# A nanobody against Geotoga petraea MIF

The target was macrophage migration inhibitory factor (MIF) from Geotoga petraea, possibly a single domain of the protein. The site lay mostly on loops, where charged and aromatic side chains sat close together. The binder was a 116-residue nanobody.

Target sequence: MPYINLKGFEEDKAISEKIVSKISEITEKPKKYIMFSNEENKISFNNKSGYLLEYRQIGELEYDKKLKIVKEITKILQEKNIHPEDIYFIFDFYPRENWGWNNKLFG

Starting nanobody: QVQLQESGGGLVQAGGSLRLSCAASGNSLDEYDFGWYRQAPGKEREFVAGIDDDDTDYADSVKGRFTISRDNAKNTVYLQMNSLKPEDTAVYYCAAFDVMKDLPYWGQGTQVTVSS

Co-folded model of the target and the binder:
């Protein structure tokens, strides 16, 4: 169950739908299992403001799939005139016991 | 814990129909959602159709031509494929998902070949 948080953006349904659809294609996980949120506050870095995509899921993701996520989401954000050098990505992976839903842990 | 076996693939002429079956076995099958994916030669595997209790979803390329259904009494998922096109030629895989699993269970696949 992937969770995506996008920092530095105002809520934009068209962008979020494109991101979720692309993640679903790359990971082969149904869109209904993908959580998305965004935060308007940008990250600060080296006297500049930047954008951060945080990707979290149970289990691991292969290097080539992570790279594909970086490239495809960068393309989507470039539609908003955002330069790739201002976009950062963090991937976090969890064991099942660190994920909870419906009043219980998965593991 | 869950095993999936596809059947019903074969050779068919364009405009024809096939029905794929996915027999599921294992524990707690009622907690799983099911789907069909396909992989054409030289391409990545792609989503075709999914079913979650009463809700169905389809890839745009198959909407109106393919129908996914489920028979809980037989623990079987079907894909009715109508108006087949050469572009539908692929190995078709059945998949089982639940929210508590990080990876789906996959079947071995069944070949569908659509000749013009």
């Amino acid at each position: 169950m992937p969770y995506i948080n996008l920092k530095g953006f105002e809520e934009d349904k068209a962008i979020s739908e494109k991101i979720v659809s692309k993640i679903s294609e790359i990971t082969e996980k149904p869109k209904k299992y993908i959580m998305f949120s965004n935060e308007e506050n940008k990250i600060s870095f080296n006297n500049k403001s930047g954008y951060l995509l945080e990707y979290r899921q149970i289990g691991e993701l292969e290097y080539d799939k992570k790279l594909k996520i970086v490239k495809e989401i960068t393309k989507i954000l470039q539609e908003k005139n955002i330069h790739p050098e201002d976009i950062y990505f963090i991937f976090d992976f969890y064991p099942r016991e660190n994920w909870g839903w419906n009043n219980k842990l998965f593991g | 814990q869950v095993q999936l076996q596809e059947s019903g693939g074969g050779l068919v002429q364009a405009g024809g129909s096939l029905r794929l079956s996915c027999a599921a076995s294992g524990n707690s099958l009622d907690e799983y959602d099911f789907g069909w994916y396909r992989q054409a030669p030289g391409k990545e595997r792609e989503f075709v159709a999914g079913i979650d209790d009463d809700d169905t979803d389809y890839a745009d390329s198959v909407k109106g031509r393919f129908t996914i259904s489920r028979d809980n009494a037989k623990n079987t998922v079907y894909l009715q494929m109508n108006s087949l096109k050469p572009e539908d030629t692929a190995v078709y895989y059945c998949a089982a998902f639940d929210v508590m699993k990080d990876l789906p269970y996959w079947g071995q696949g069944t070949q569908v070949t659509v000749s013009s």

Numbering runs sequentially along each chain and follows no antibody scheme. All structures and outcomes here were computed from models of the interface, and none was measured. Each mutant was made from the best design so far, the working design, and compared with it.

## CDR3 and the target's aromatic residues

The sequence containing D to K at position 33 and M to Y at position 100 was predicted to bind more loosely. The binder's D33 had formed a salt bridge with target K32 and a hydrogen bond with target Y33, while M100 had rested against target K104 and F106. The mutant had no reliable pose. Charge repulsion or tyrosine's bulk could have been responsible, and both substitutions were dropped.

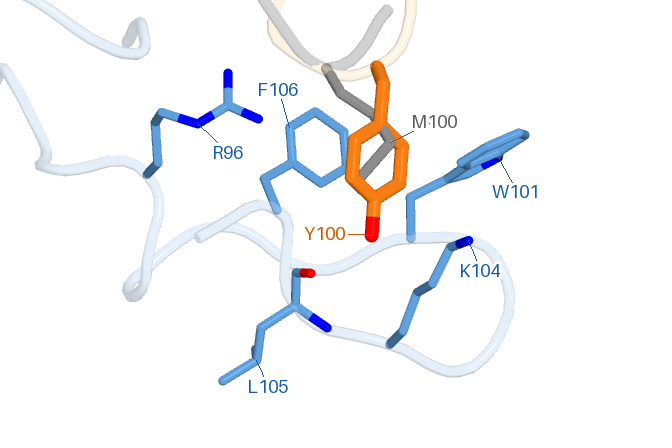
M to Y at position 100, laid onto the earlier pose near target R96, W101 and F106, with the old side chain gray, the new one orange and target residues blue. The close-ups each come from a single predicted structure, whose polar contacts are dashed; some don't hold up in repeat predictions, and the text doesn't count them.

L to Y at position 103 made for an essentially unchanged binder in the prediction. This CDR3 leucine had no lasting target contact, and tyrosine only grazed target K29. The working design kept leucine.

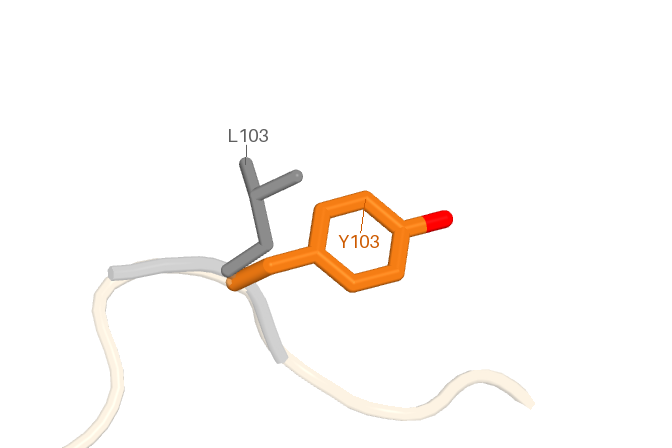
L to Y at position 103, with no target residue near enough to be drawn.

With F to M at position 34, V to A at position 99 and M to S at position 100, predicted binding improved. Position 34, in CDR1, made no steady contact either way. Position 99 moved from target M1, W101 and F106 to target Y33, and serine only brushed W101 and F106. The binder's D102 now reached target F106, and its L103 reached target R96. Smaller side chains may have let CDR3 settle differently. All three substitutions were carried forward.

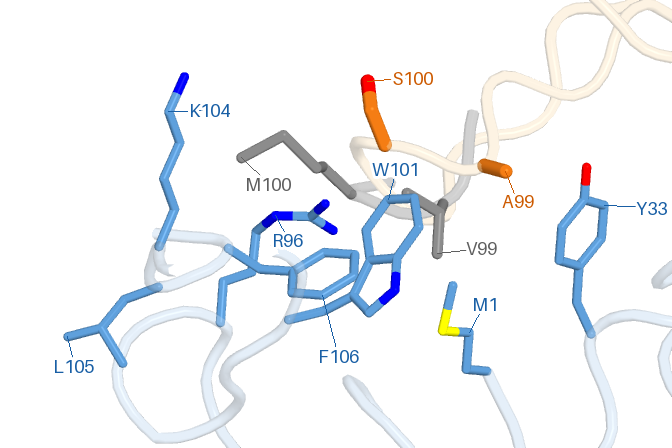
V to A at position 99 and M to S at position 100, near target M1, Y33, W101 and F106.

The sequence containing L to Y at position 103, made on this new background, was predicted to bind far more loosely. Leucine now lay against target R96, and tyrosine left no dependable pose. A position that had tolerated a ring while free apparently lacked room for one once it joined the interface. Leucine stayed.

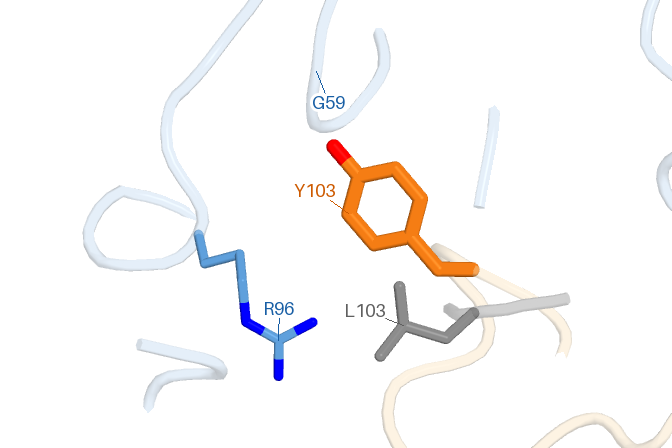
L to Y at position 103, beside target G59 and R96.

A to V at position 99 made for a worse predicted binder. Both residues touched target Y33, so the contacts did not explain the difference, though valine's branching may have crowded the loop. This reversal isolated one of the three earlier substitutions and supported keeping alanine.

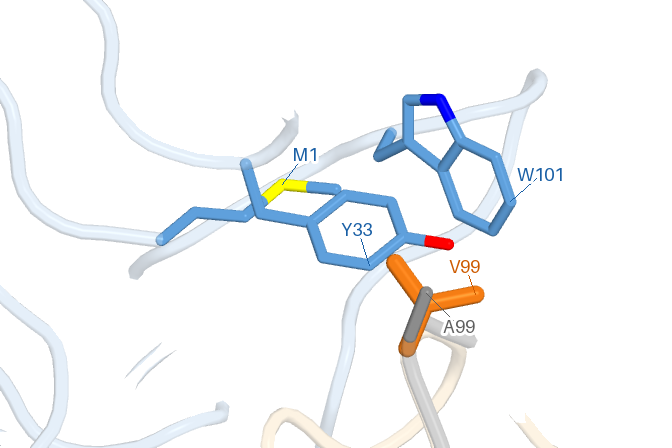
A to V at position 99, near target M1, Y33 and W101.

## The target loop from E28 to Y33

With F to E at position 97, predicted binding suffered badly. The binder's CDR3 phenylalanine had lain against the rings of target P30 and Y33, and glutamate gave no credible pose. A carboxylate was probably a poor partner for that largely nonpolar surface, so it was rejected.

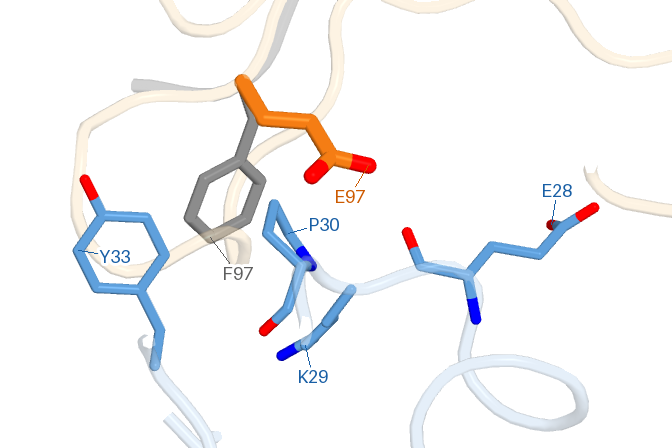
F to E at position 97, laid onto the earlier pose near target P30 and Y33.

The sequence containing D to Q at position 52 was predicted to bind much more loosely. This CDR2 aspartate had formed a salt bridge with target K32, and the mutant could not be placed with confidence. Glutamine is longer and neutral, so lost charge, altered reach or both may have mattered. Aspartate was retained.

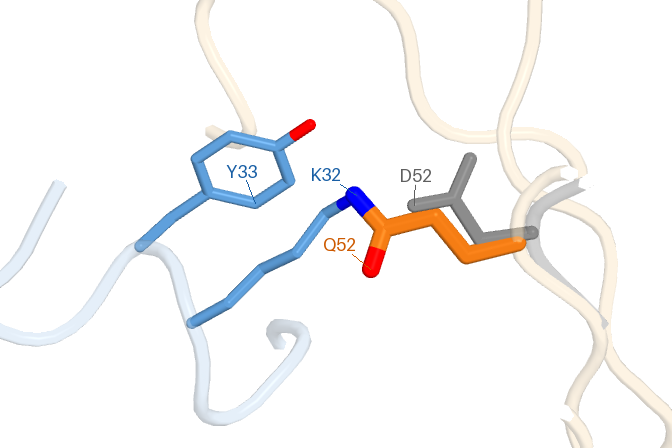
D to Q at position 52, laid onto the earlier pose beside target K32 and Y33.

F to Y at position 97 made for a better predicted binder. Tyrosine preserved the packing against target P30 and Y33, and the binder's A99 gained contact with target W101. No hydrogen bond appeared for the added hydroxyl, so the benefit may have come from a subtle reseating of the loop. Tyrosine entered the working design.

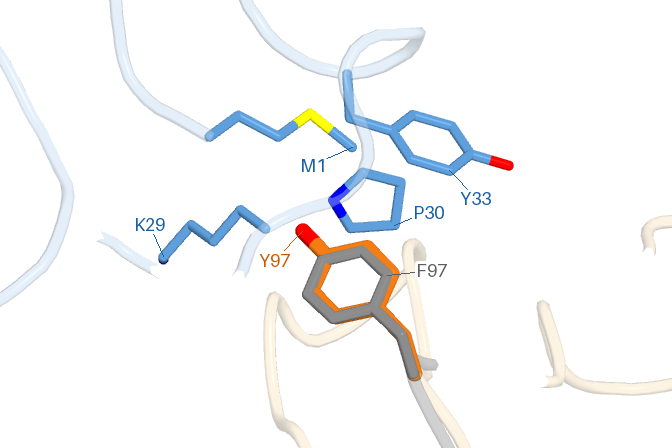
F to Y at position 97, near target K29, P30 and Y33.

With Y to M at position 97, predicted binding fell sharply. The packing against target P30 and Y33 gave way to an uncertain pose. Methionine is hydrophobic but flexible, which suggested that this surface needed a flat aromatic ring as well as nonpolar character. Tyrosine stayed.

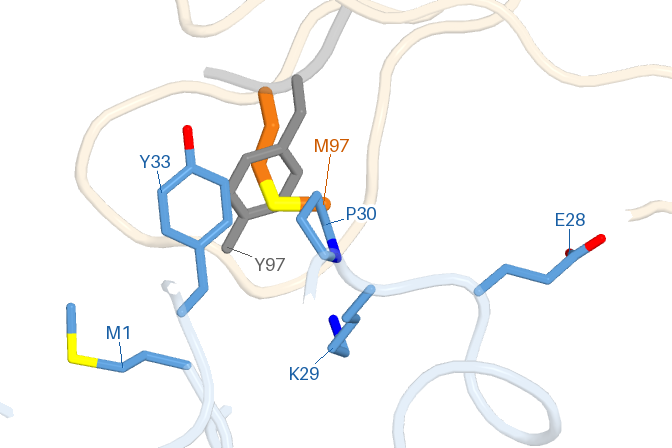
Y to M at position 97, near target K29, P30 and Y33.

## Around the target's N-terminus

The sequence containing D to S at position 102 was predicted to bind far more loosely. This CDR3 aspartate had hydrogen-bonded to the backbone of target M1, paired with target K29, and nestled against target I58 and F106. No trustworthy pose remained with serine, which was probably too short, and lacked the charge, to sustain that network. Aspartate was kept.

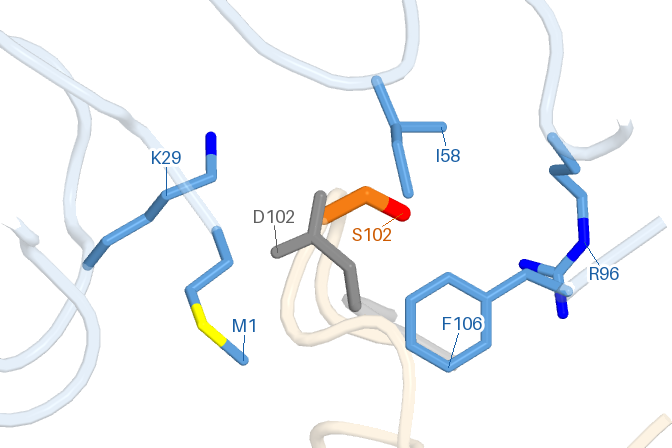
D to S at position 102, among target M1, K29, I58 and F106.

## CDR1 and the edge of the site

D to A at position 33 made for a better predicted binder. By this stage the CDR1 aspartate touched and hydrogen-bonded to target Y33, without its original salt bridge. Alanine rested on target P30 instead. The binder's D52 took over hydrogen bonding to Y33 and packed against target K32, while framework Y37 gained a hydrogen bond to the backbone of target E28. Giving up one polar contact seemed to let neighbours fit better, and alanine was adopted.

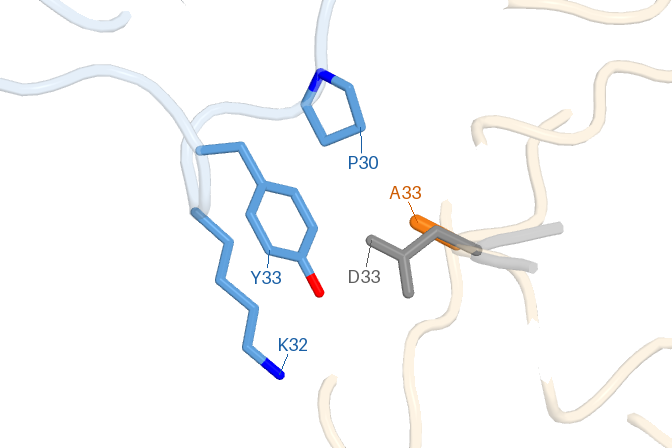
D to A at position 33, near target P30, K32 and Y33.

With E to L at position 31 and P to T at position 104, predicted binding improved. Neither original residue had held a steady target contact. Leucine made none either, and threonine only skimmed target E28. The contacts did not account for the gain, and neither substitution could be credited alone. Both were carried forward.

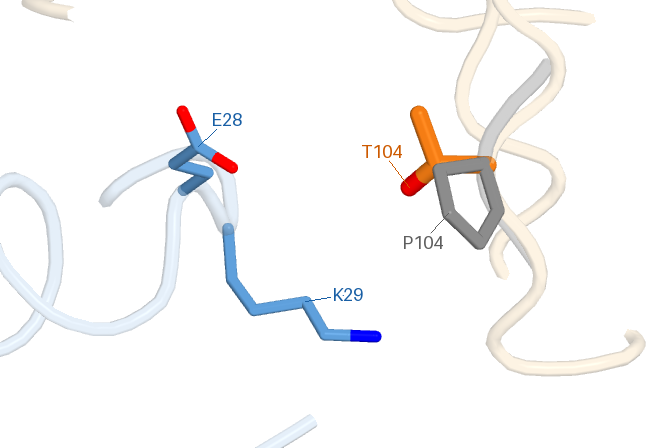
P to T at position 104, near target E28 and K29.

## The CDR2 and CDR3 faces together

The sequence containing D to Y at position 52, D to W at position 53 and T to R at position 104 was predicted to bind much more loosely. Both aspartates lost their salt bridges with target K32, and position 52 lost its hydrogen bond to target Y33. Tyrosine still leaned on K32, but tryptophan found no stable partner. Arginine hydrogen-bonded to the backbone of target T27 and E28, which apparently could not compensate. The set was discarded.

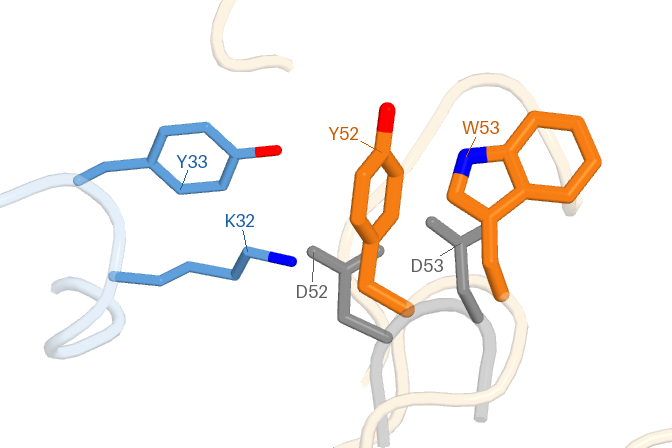
D to Y at position 52 and D to W at position 53, near target K32 and Y33.

Y to P at position 97 with D to M at position 102 made for a far worse predicted binder. The ring against target K29, P30 and Y33 was removed together with the carboxylate serving target M1 and K29, and no convincing pose emerged. Each position had already proved sensitive alone, so either could have sufficed. Neither substitution was kept.

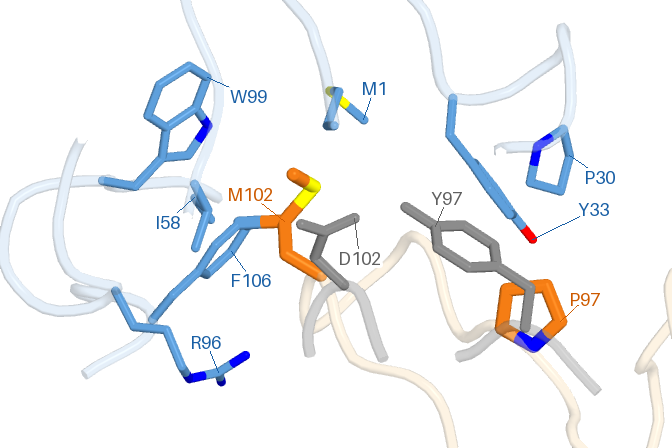
Y to P at position 97 and D to M at position 102, near target M1, P30, Y33 and I58.

With D to W at position 52, A to Y at position 99 and S to Q at position 100, predicted binding suffered. Tryptophan still touched target K32 but lost the salt bridge and the hydrogen bond to target Y33. Tyrosine met target Y33 and W101, as alanine had, and glutamine made fuller contact with W101 than serine. The extra bulk seemingly did not replace the lost polar interactions, and the working design stood.

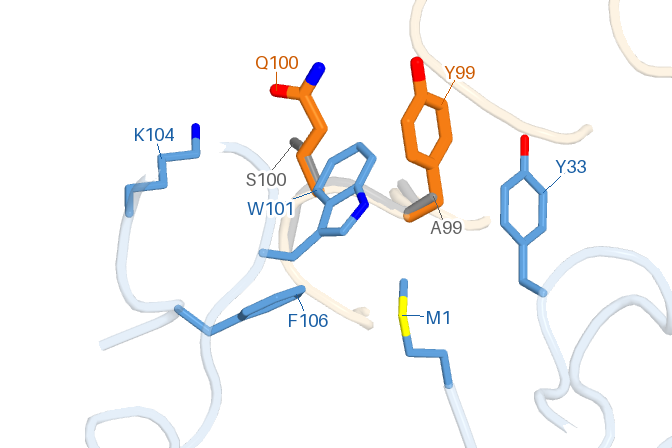
A to Y at position 99 and S to Q at position 100, near target Y33, W101 and F106.

The sequence containing D to Y at position 55, Y to L at position 97 and L to D at position 103 was predicted to bind far more loosely. The binder's positions 55 and 53 both lost salt bridges with target K32. Leucine at 97 kept target P30 and Y33 but lost K29, while aspartate at 103 traded packing for a salt bridge with target R96. That new pair probably could not offset the losses, and all three were rejected.

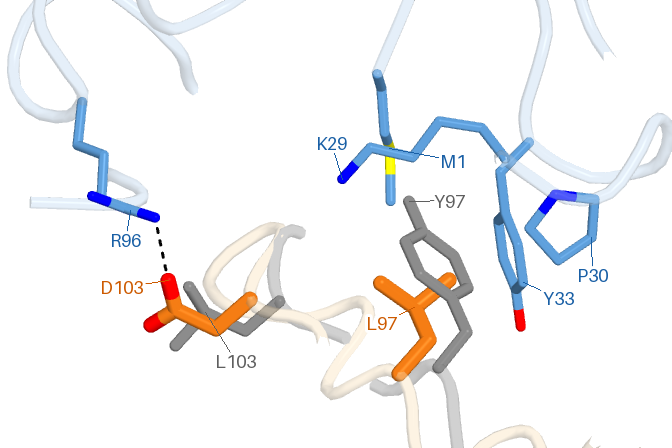
Y to L at position 97 and L to D at position 103, near target P30, Y33 and R96.

K to R at position 101 made for a practically unchanged predicted binder. This CDR3 residue hydrogen-bonded to target R96 through its own backbone, which likely explained why either basic side chain served. The binder's D52 gained packing against target Y33 without clear benefit, and lysine remained.

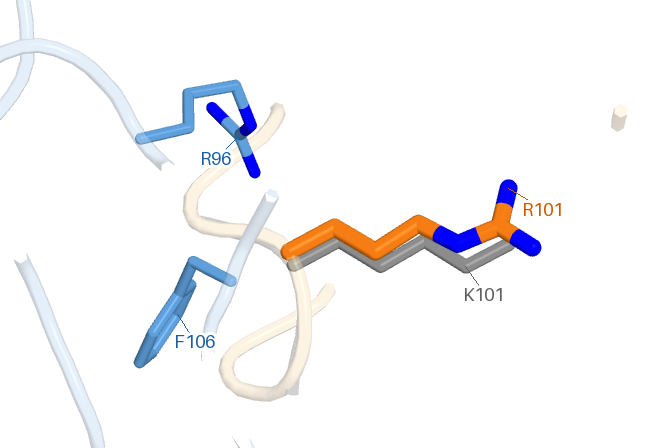
K to R at position 101, beside target R96 and F106.

With Y to R at position 97 and S to M at position 100, predicted binding dropped steeply. Tyrosine had covered target K29, P30 and Y33, serine had lightly touched target W101 and F106, and the mutant had no reliable pose. Arginine beside a lysine-rich loop was a plausible cause, although methionine's share could not be separated. Both were dropped.

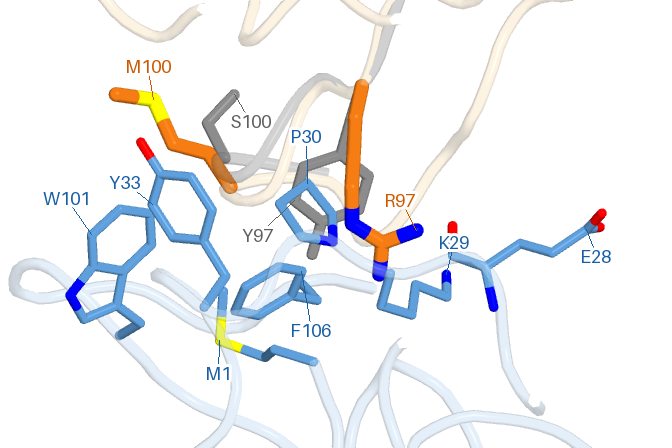
Y to R at position 97 and S to M at position 100, laid onto the earlier pose near target P30, Y33, W101 and F106.

## What the target wanted

The best design overall carried L31, A33, M34, Y97, A99, S100 and T104. It was predicted to bind far better than the start, with a confidently modelled interface.

Final nanobody: QVQLQESGGGLVQAGGSLRLSCAASGNSLDLYAMGWYRQAPGKEREFVAGIDDDDTDYADSVKGRFTISRDNAKNTVYLQMNSLKPEDTAVYYCAAYDASKDLTYWGQGTQVTVSS

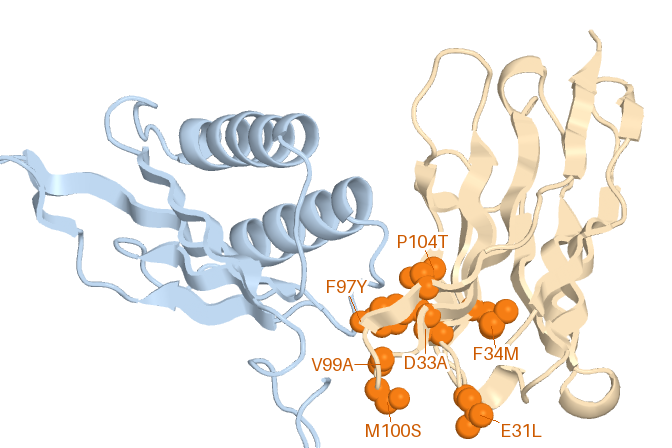
The whole final complex, with the target pale blue, the binder pale orange and side chains differing from the start as orange spheres.

The predictions favored an aromatic ring at binder position 97, preferably tyrosine, against target P30 and Y33. They favored aspartate at 102 for target M1 and K29, and at 52 for target K32 and Y33. The binder's D53 and D55 also paired with K32, although neither was changed alone. Further modelled support, never varied, came from binder D57 with target K31, E44 with target K68, and Y37, R45 and W106 around target E28.

Alanine was preferred at binder positions 33 and 99, and leucine at 103 once it met target R96. The predictions argued against removing the ring at 97, neutralizing the aspartates facing the target's lysines, or adding bulk at 99 and 103, even when a mutant offered new contacts elsewhere.